# Mutating a minibinder against a bacterial DUF2188 domain-containing protein

Target sequence: MSELTSQKRDHLKDSDFAYIDKRGERHLPIHDAQHVRGAAARFNQTQFGSQQEKLDAARRIKSAALKQGVALDKDDEVMKLTEEG

Starting minibinder, 92 residues: MKKERVQALLDYLDSKTLEELAAIGASGKENKKFFEFLGKIVYDPDDPEQSNRVFDELADTLLLMAEPEEGGKTEAEYLEEFKSYLRKVMNQ

A model of the two together, with the target as the first chain:
């Protein structure tokens, strides 16, 4: 029985995730530098419930990157979405 | 999530060594290439919620394989736990 995701996420707040879907499931954790890089890296392969949720997720990832000193690639969709809006 | 998409991920993971998978987790560039590739084969547009969960769990597994904690599980154990999770997803 694996508790990998549940155990690792029991101590995280909703603000530690870039996207929470309509069922309350939390996606794209951004609580540390490695997770911020991972969230940015797979952002384009994540389907969001709306364009607004996608924009919110991009803003959260960029904000987490700034707070944690993570440099994101200028060609990442996260950077493109947050530079123009 | 369609069983054939979950099976495709299982088959991919079986085709790679622990070192190859851990290297993906250690590199943001390789991680991006990896998820772009898998997004075409594994991500199920008819079930994005389960697909997002599978990709989140996979991403965590790769990070744990790249930087396992002292006294914690091995790379092989993390990978086997993820494969077990995938089999449960496939049998829903």
């Amino acid at each position: 029985m694996s508790e990998l995701t549940s155990q690792k996420r029991d101590h995280l707040k909703d603000s530690d995730f870039a996207y929470i879907d309509k069922r309350g499931e939390r996606h794209l954790p951004i609580h540390d530098a490695q997770h911020v890089r991972g969230a940015a890296a797979r952002f384009n392969q994540t389907q969001f419930g709306s364009q607004q949720e996608k924009l919110d997720a991009a803003r959260r990832i960029k904000s987490a990157a700034l707070k944690q000193g993570v440099a994101l690639d200028k060609d990442d969709e996260v950077m493109k979405l947050t530079e123009e809006g | 999530m369609k069983k054939e998409r979950v099976q495709a991920l299982l088959d991919y993971l079986d085709s790679k060594t622990l070192e190859e998978l851990a290297a993906i987790g250690a590199s943001g560039k390789e991680n991006k290439k990896f998820f772009e590739f898998l997004g075409k084969i594994v991500y199920d547009p008819d079930d994005p919620e389960q697909s997002n969960r599978v990709f989140d769990e996979l991403a965590d597994t790769l990070l744990l394989m790249a930087e396992p904690e002292e006294g914690g599980k091995t790379e092989a154990e993390y990978l086997e736990e993820f494969k077990s999770y995938l089999r449960k997803v496939m049998n829903q």

The site on the DUF2188 protein was largely polar. Its helices supplied target T5, R9, Q34, H35, A41, R42 and Q45, its strands supplied target D21, E25 and H27, and its loops added target L28, T46 and Q47. The binder laid helix 4 across this surface, with further contacts from helix 3, helix 5 and nearby loops.

All the structures and binding effects here were computed rather than measured, so however plausible, they remain predictions. Each step was compared with the baseline, meaning the best design up to that point. Target residues are labelled as such, and all others belong to the binder.

## Step 1: F55A + D56A

F55A + D56A was evaluated for its effect on binding, and the prediction was strongly unfavorable. Both residues sat on helix 4. F55 had rested against target Q45, while D56 had hydrogen-bonded to target H27 and the backbone of target L28 and formed a salt bridge with target R42.

The variant could not be placed reliably on the target. Alanine can supply neither an aromatic surface nor a carboxylate, a likely explanation, although the two losses could not be separated.

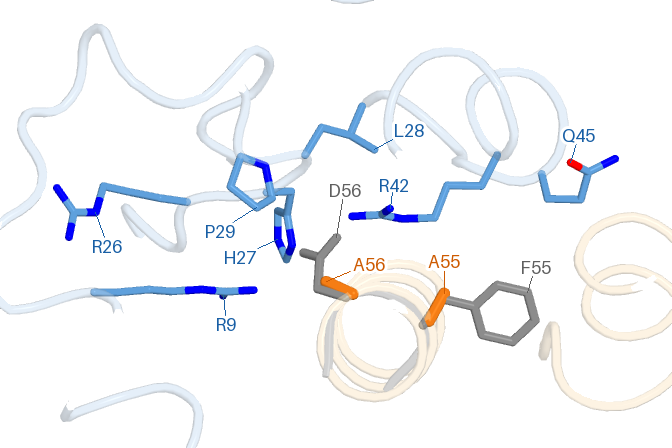
F55A + D56A overlaid on the baseline pose, with old side chains gray, new ones orange, and target residues including H27, L28, R42 and Q45 blue. Throughout, dashed lines are the polar contacts of just the one model drawn; a bond that most other predictions lack is treated as absent in the text.

## Step 2: N31D

If N31D was made, predicted binding was comparable, and the baseline stayed. This helix 3 position only grazed target A41 as either amide or acid, which probably left the new charge little to act on. Elsewhere, N52 gained contact with target T46, while Y43 and F55 slipped off target Q45 and Y43 lost its hydrogen bond to the target Q47 backbone.

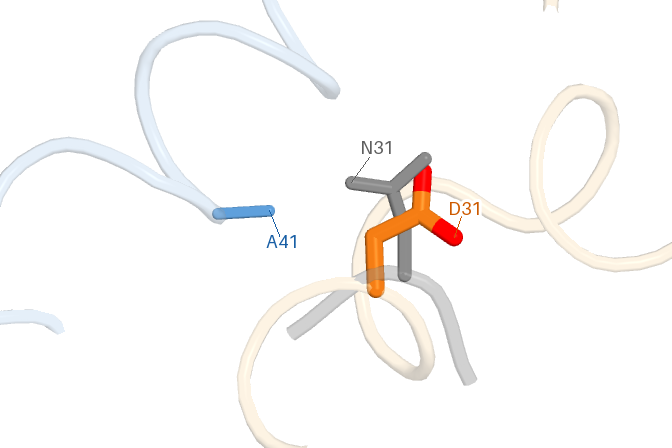
N31D beside target A41.

## Step 3: E36D + N52E

With E36D + N52E, predicted binding weakened sharply. E36 on helix 3 had only brushed target Q45, whereas N52 on helix 4 had lain against target H27 and hydrogen-bonded to the backbone of target Q47.

No dependable binding mode emerged. Glutamate is longer than asparagine and lacks its hydrogen-bond donor, making N52E the likelier cause, but E36D was not tested alone.

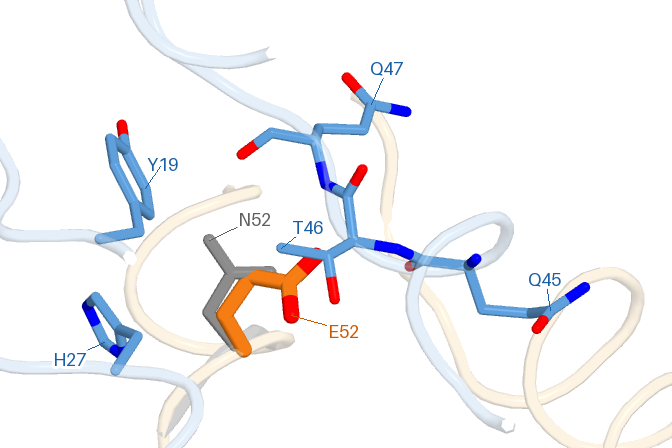
N52E superimposed on the baseline pose, near target Y19, H27 and Q47.

## Step 4: E69K

With E69K, computed binding came out about equal to the baseline, and the mutation was not kept. The loop glutamate had scarcely reached target K8, and the lysine made no lasting target contact. Even a charge reversal seemed tolerable here, presumably because the side chain could turn toward solvent.

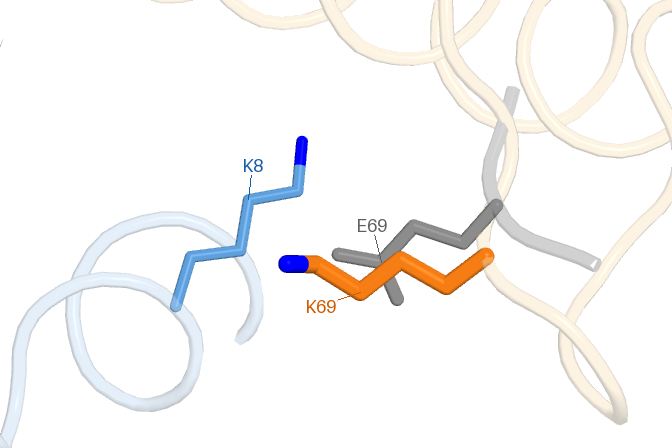
E69K beside target K8.

## Step 5: N52D

N52D was assessed, and the predicted effect on binding was strongly unfavorable. The asparagine's contacts with target H27 and the target Q47 backbone gave way to a complex too uncertain to interpret.

Aspartate has nearly the same shape as asparagine, but it is charged and cannot donate a hydrogen bond to a backbone carbonyl. This suggested that the position needed the neutral amide, a reading that also fitted step 3.

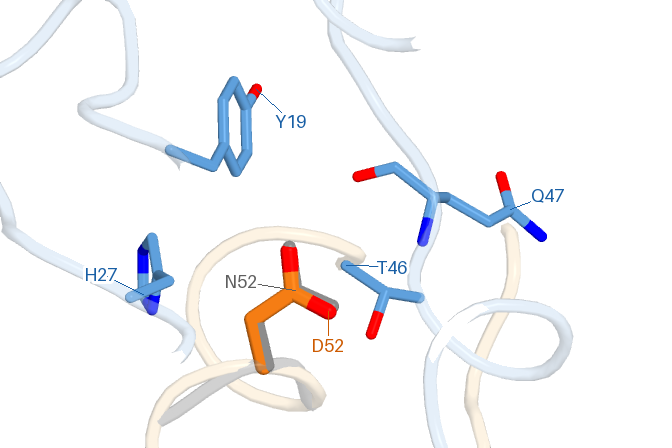
N52D laid onto the baseline pose, with target Y19, H27, T46 and Q47.

## Step 6: P45L + D60P

If P45L + D60P was introduced, binding was expected to be poorer. Loop residue P45 had been only marginally in touch with target Q47. D60 on helix 4 had made a salt bridge with target R9 and a hydrogen bond to target H35.

The variant had no trustworthy placement. Proline at 60 removed the acid and may have disturbed the helix, while losing proline at 45 may have loosened the loop. Either could have contributed.

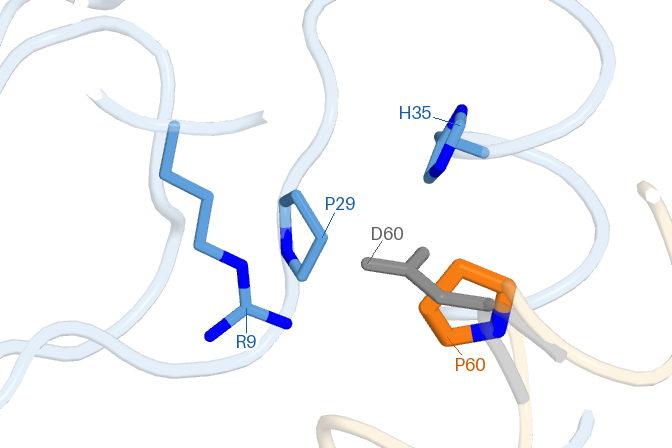
D60P overlaid on the baseline pose, near target R9, P29 and H35.

## Step 7: N52S + Y78R

With N52S + Y78R, modelled binding fell steeply. N52 had engaged target H27 and Q47, and Y78 on helix 5 had leaned on target L4. The new contacts could not be established with confidence.

Serine may have been too short to replace the amide's hydrogen bond, and arginine is a less natural partner for leucine than an aromatic ring is. The pairing left their shares unresolved.

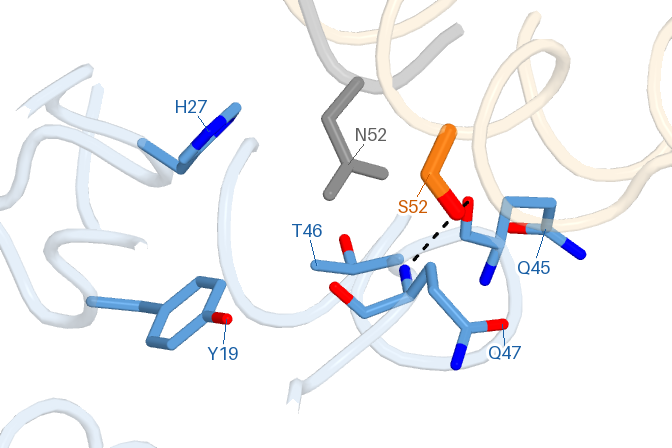
N52S among target Y19, H27, Q45, T46 and Q47.

## Step 8: Y43M

With Y43M, predicted binding came out much stronger than for the baseline, and the mutation was carried forward. The loop tyrosine had lain across target Q45 and Q47 and hydrogen-bonded to the latter's backbone. Methionine kept only the packing against target Q47. Meanwhile, N52 also settled against target Q47, and E49 stopped packing against target R23.

A slimmer, flexible side chain may have let the neighboring helix seat better, but the contacts did not readily explain so large a gain.

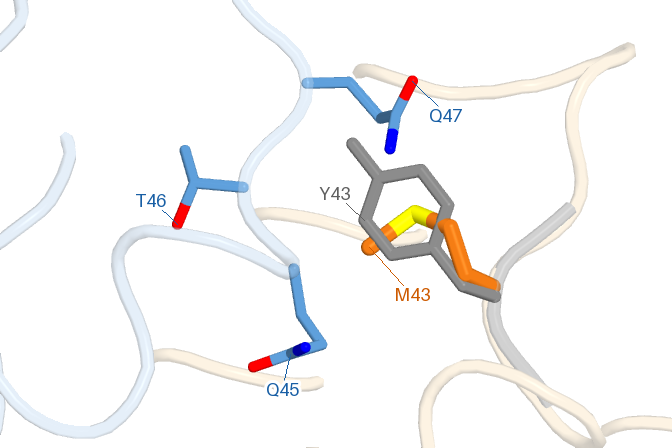
Y43M alongside target Q45, T46 and Q47.

## Step 9: D60E

D60E was evaluated on the Y43M baseline, and the binding prediction was favorable, so it was kept too. Aspartate had touched target T5, paired with target R9 and hydrogen-bonded to target H35. Glutamate gave up the salt bridge, retained the other interactions and added packing against target H35. A salt bridge also appeared between R53 and target E25.

The extra methylene plausibly suited the distance to the histidine, and the ion pair with target R9 appeared dispensable.

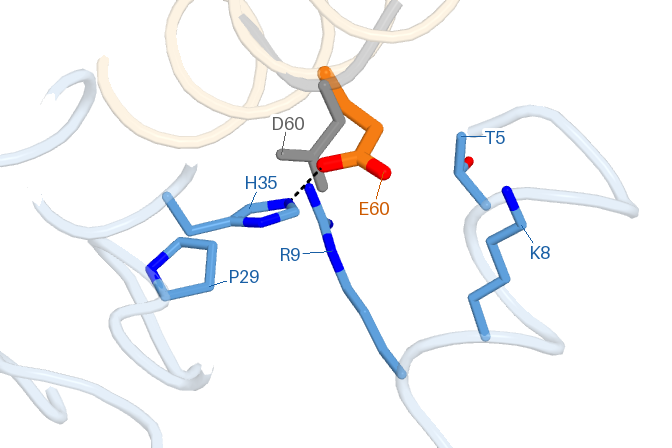
D60E with target T5, K8, R9, P29 and H35.

## Step 10: L63P

If L63P was made, binding was predicted to be far poorer. Leucine on helix 4 had covered target Q34 and H35, whereas proline reached only target Q34. The hydrogen bonds from D56 to the target L28 backbone and from E67 to target Q34 also disappeared.

Proline lacks the backbone NH that a helix uses, so distortion may have spread the damage. E49 moved away from the like-charged target D21, but that evidently did not compensate.

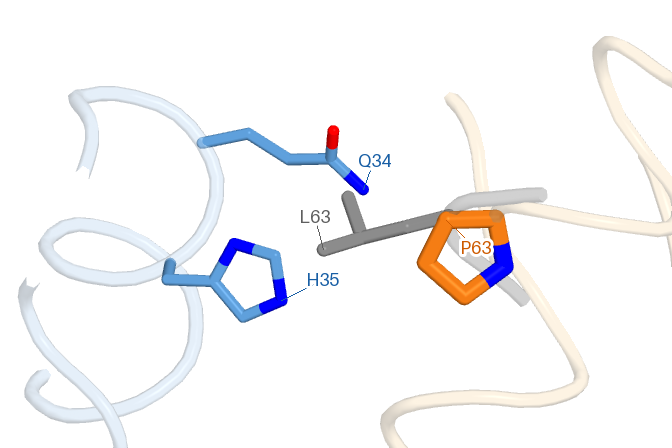
L63P facing target Q34 and H35.

## Step 11: F35L + E36Y

With F35L + E36Y, computed binding weakened greatly. F35 on helix 3 had packed against target R42. Leucine lost that contact, although both new residues made backbone hydrogen bonds to target Q45, and Y36 also rested on it.

Elsewhere, K32 paired with target D73 and F55 met target R42, while N31 left target A41 and E69 lost the salt bridge it made with target K8 in this baseline. Aromatic rings pack well against arginine, so losing F35 was a plausible cause, though not an isolated one.

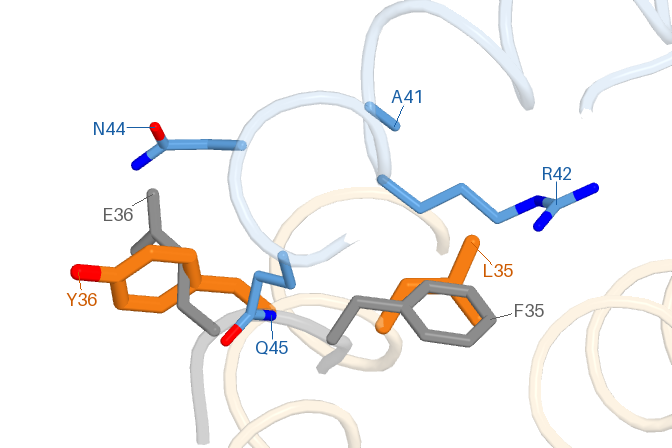
F35L + E36Y near target A41, R42, N44 and Q45.

## Step 12: D56M

With D56M, modelled binding came out far weaker than for the baseline. Methionine lay against target R9 and P29, abandoning the aspartate's hydrogen bonds to target H27 and L28 and its salt bridge with target R42. E67 also lost its hydrogen bond to target Q34.

This single mutation suggested that the spot called for a compact acid. Nonpolar packing apparently could not replace a group that accepted hydrogen bonds and balanced the arginine's charge at once.

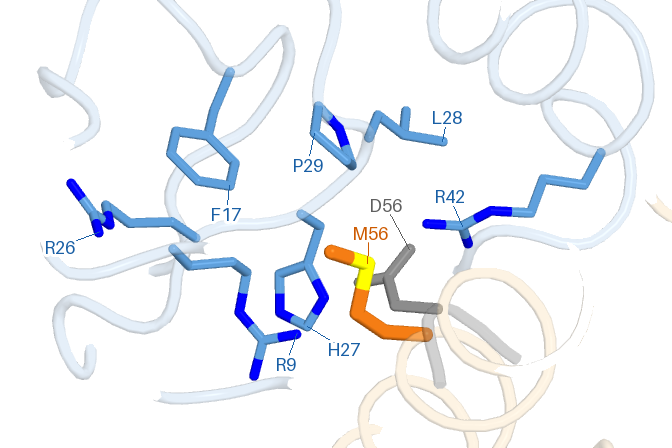
D56M amid target R9, H27, L28, P29 and R42.

## Step 13: E36H + L63S

E36H + L63S was examined for its effect on binding, and the computed verdict was strongly unfavorable. Histidine at 36 skimmed target Q45, much as glutamate had. Serine at 63 stayed against target Q34 and added hydrogen bonds to it, but lost target H35, while E67 lost its bond to target Q34.

As in step 10, the loss of leucine's bulk may have mattered, although a contribution from E36H could not be excluded.

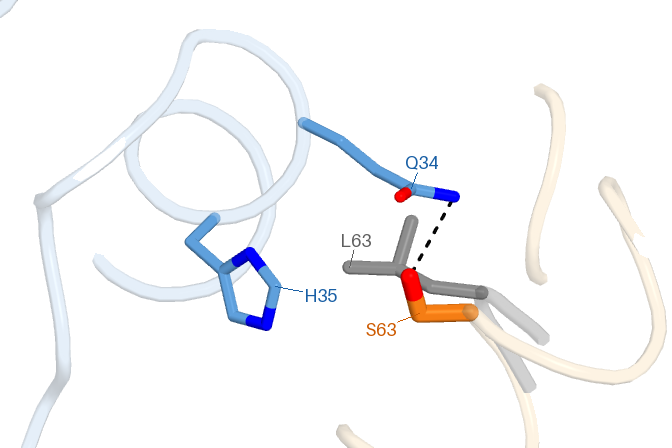
L63S next to target Q34 and H35.

## Step 14: F55E

If F55E was introduced, expected binding was much poorer. Phenylalanine had rested on target Q45. Glutamate instead packed and formed a salt bridge with target R42, and hydrogen-bonded to target T46. F35 gained target Q45 and E57 gained target S2, while N31 lost target A41 and E69 lost target K8.

The new polar contacts did not explain the drop. Possibly, stripping water from another acid next to D56 cost more than they returned, especially with the aromatic surface gone.

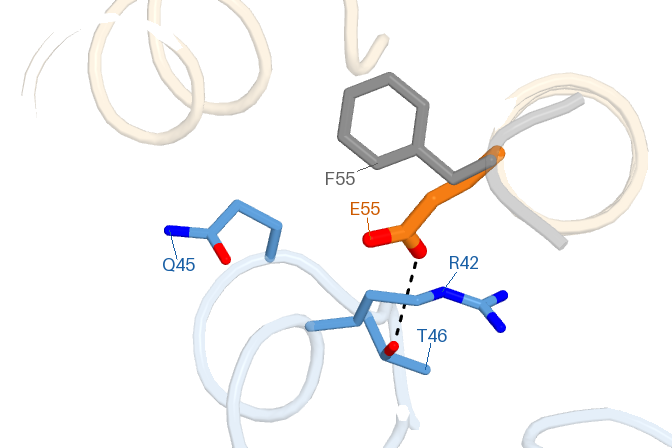
F55E with target R42, Q45 and T46.

## Step 15: E69D

With E69D, predicted binding held steady, and the baseline was unchanged. Both acids formed a salt bridge with target K8. Together with the earlier charge reversal, this suggested that the loop position had little influence.

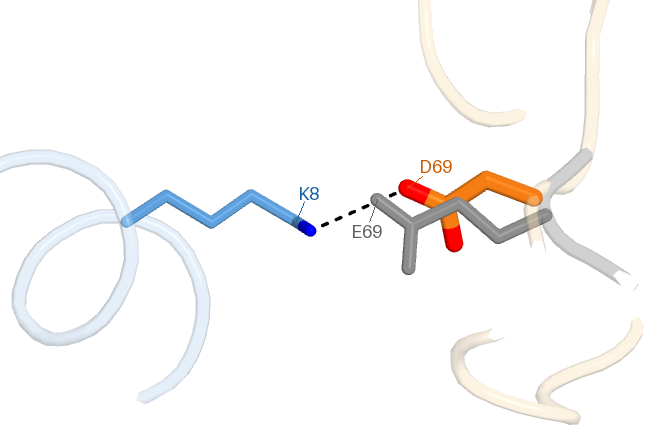
E69D beside target K8.

## Step 16: N31M + E49P

With N31M + E49P, predicted binding came out stronger than for the baseline, and both mutations were carried forward. N31 had by now been packing against target A41, whereas methionine only brushed target G38 and A41. E49 had pressed against the like-charged target D21, and proline merely grazed target D21, E25 and H27. The salt bridge from E69 to target K8 was lost.

Removing an acid near an acidic patch may have relieved repulsion, and proline is usually tolerated near the start of a helix, as here in helix 4. Neither mutation was tested alone, so the credit belonged to the pair.

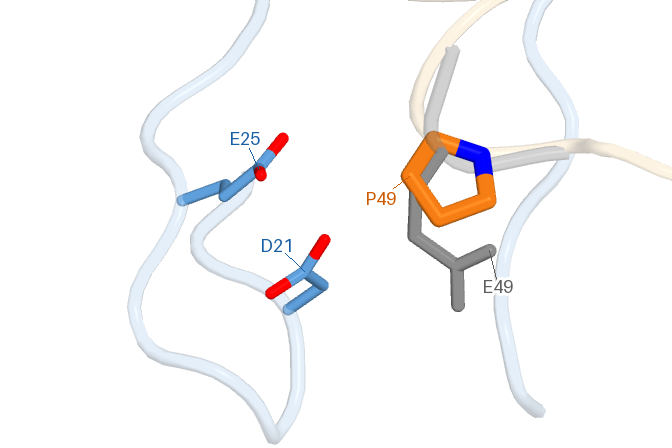
E49P near target D21 and E25.

## Step 17: D56P + L63V

D56P + L63V was evaluated, and the predicted effect on binding was strongly unfavorable. D56 had tied together target H27, L28 and R42, and L63 had covered target Q34 and H35. No reliable complex was obtained for the variant.

Proline removed the carboxylate and probably strained helix 4, while valine is shorter than leucine and less suited to helices. Both fitted earlier losses at these positions, but their effects were not separated.

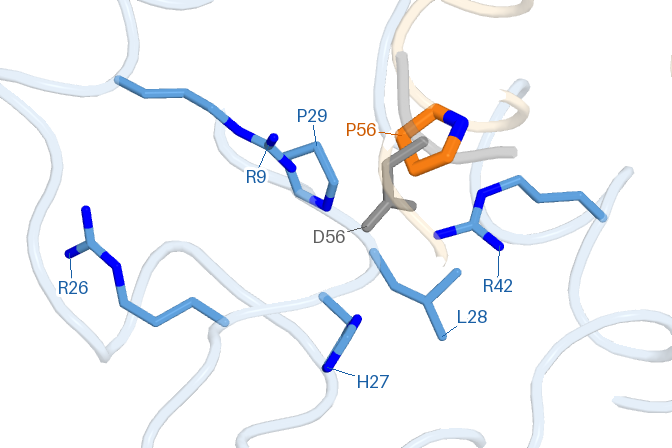
D56P superimposed on the baseline pose, among target R9, H27, L28 and R42.

## The resulting design and what the target wants

The best design came from step 16 and carried N31M + Y43M + E49P + D60E. Its predicted binding was far better than that of the start, and its interface was modelled with confidence.

Final sequence: MKKERVQALLDYLDSKTLEELAAIGASGKEMKKFFEFLGKIVMDPDDPPQSNRVFDELAETLLLMAEPEEGGKTEAEYLEEFKSYLRKVMNQ

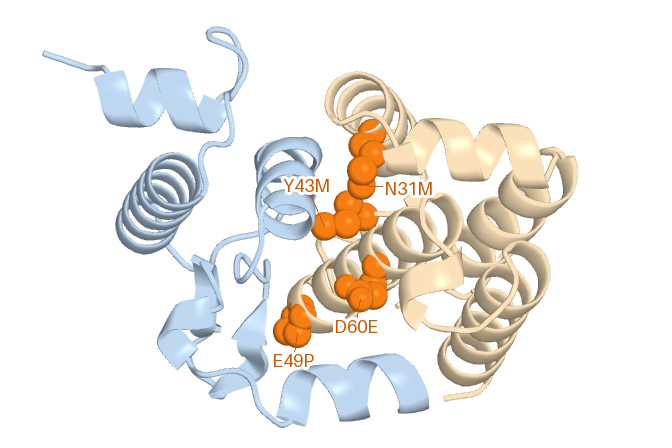
The whole final complex, with the target pale blue, the binder pale orange, and side chains that differ from the start as orange spheres.

The predictions favored an intact helix 4 with closely matched polar groups: a neutral amide at 52 for the target Q47 backbone, a short acid at 56 for target H27, L28 and R42, and glutamate over aspartate at 60 for target H35. Around these they favored nonpolar packing, with methionine over tyrosine at 43, phenylalanine at 55, leucine at 63 and, less certainly, phenylalanine at 35. Methionine at 31 and proline at 49 were favored as a pair, possibly because an acid was removed from beside target D21, while position 69 tolerated either charge.

The predictions argued against acids at 52 or 55, replacing the aspartate at 56, shrinking the leucine at 63, and placing proline beyond the first turn of helix 4. Extra hydrogen bonds or salt bridges did not rescue variants that gave up the nonpolar side chains at 35, 55 or 63.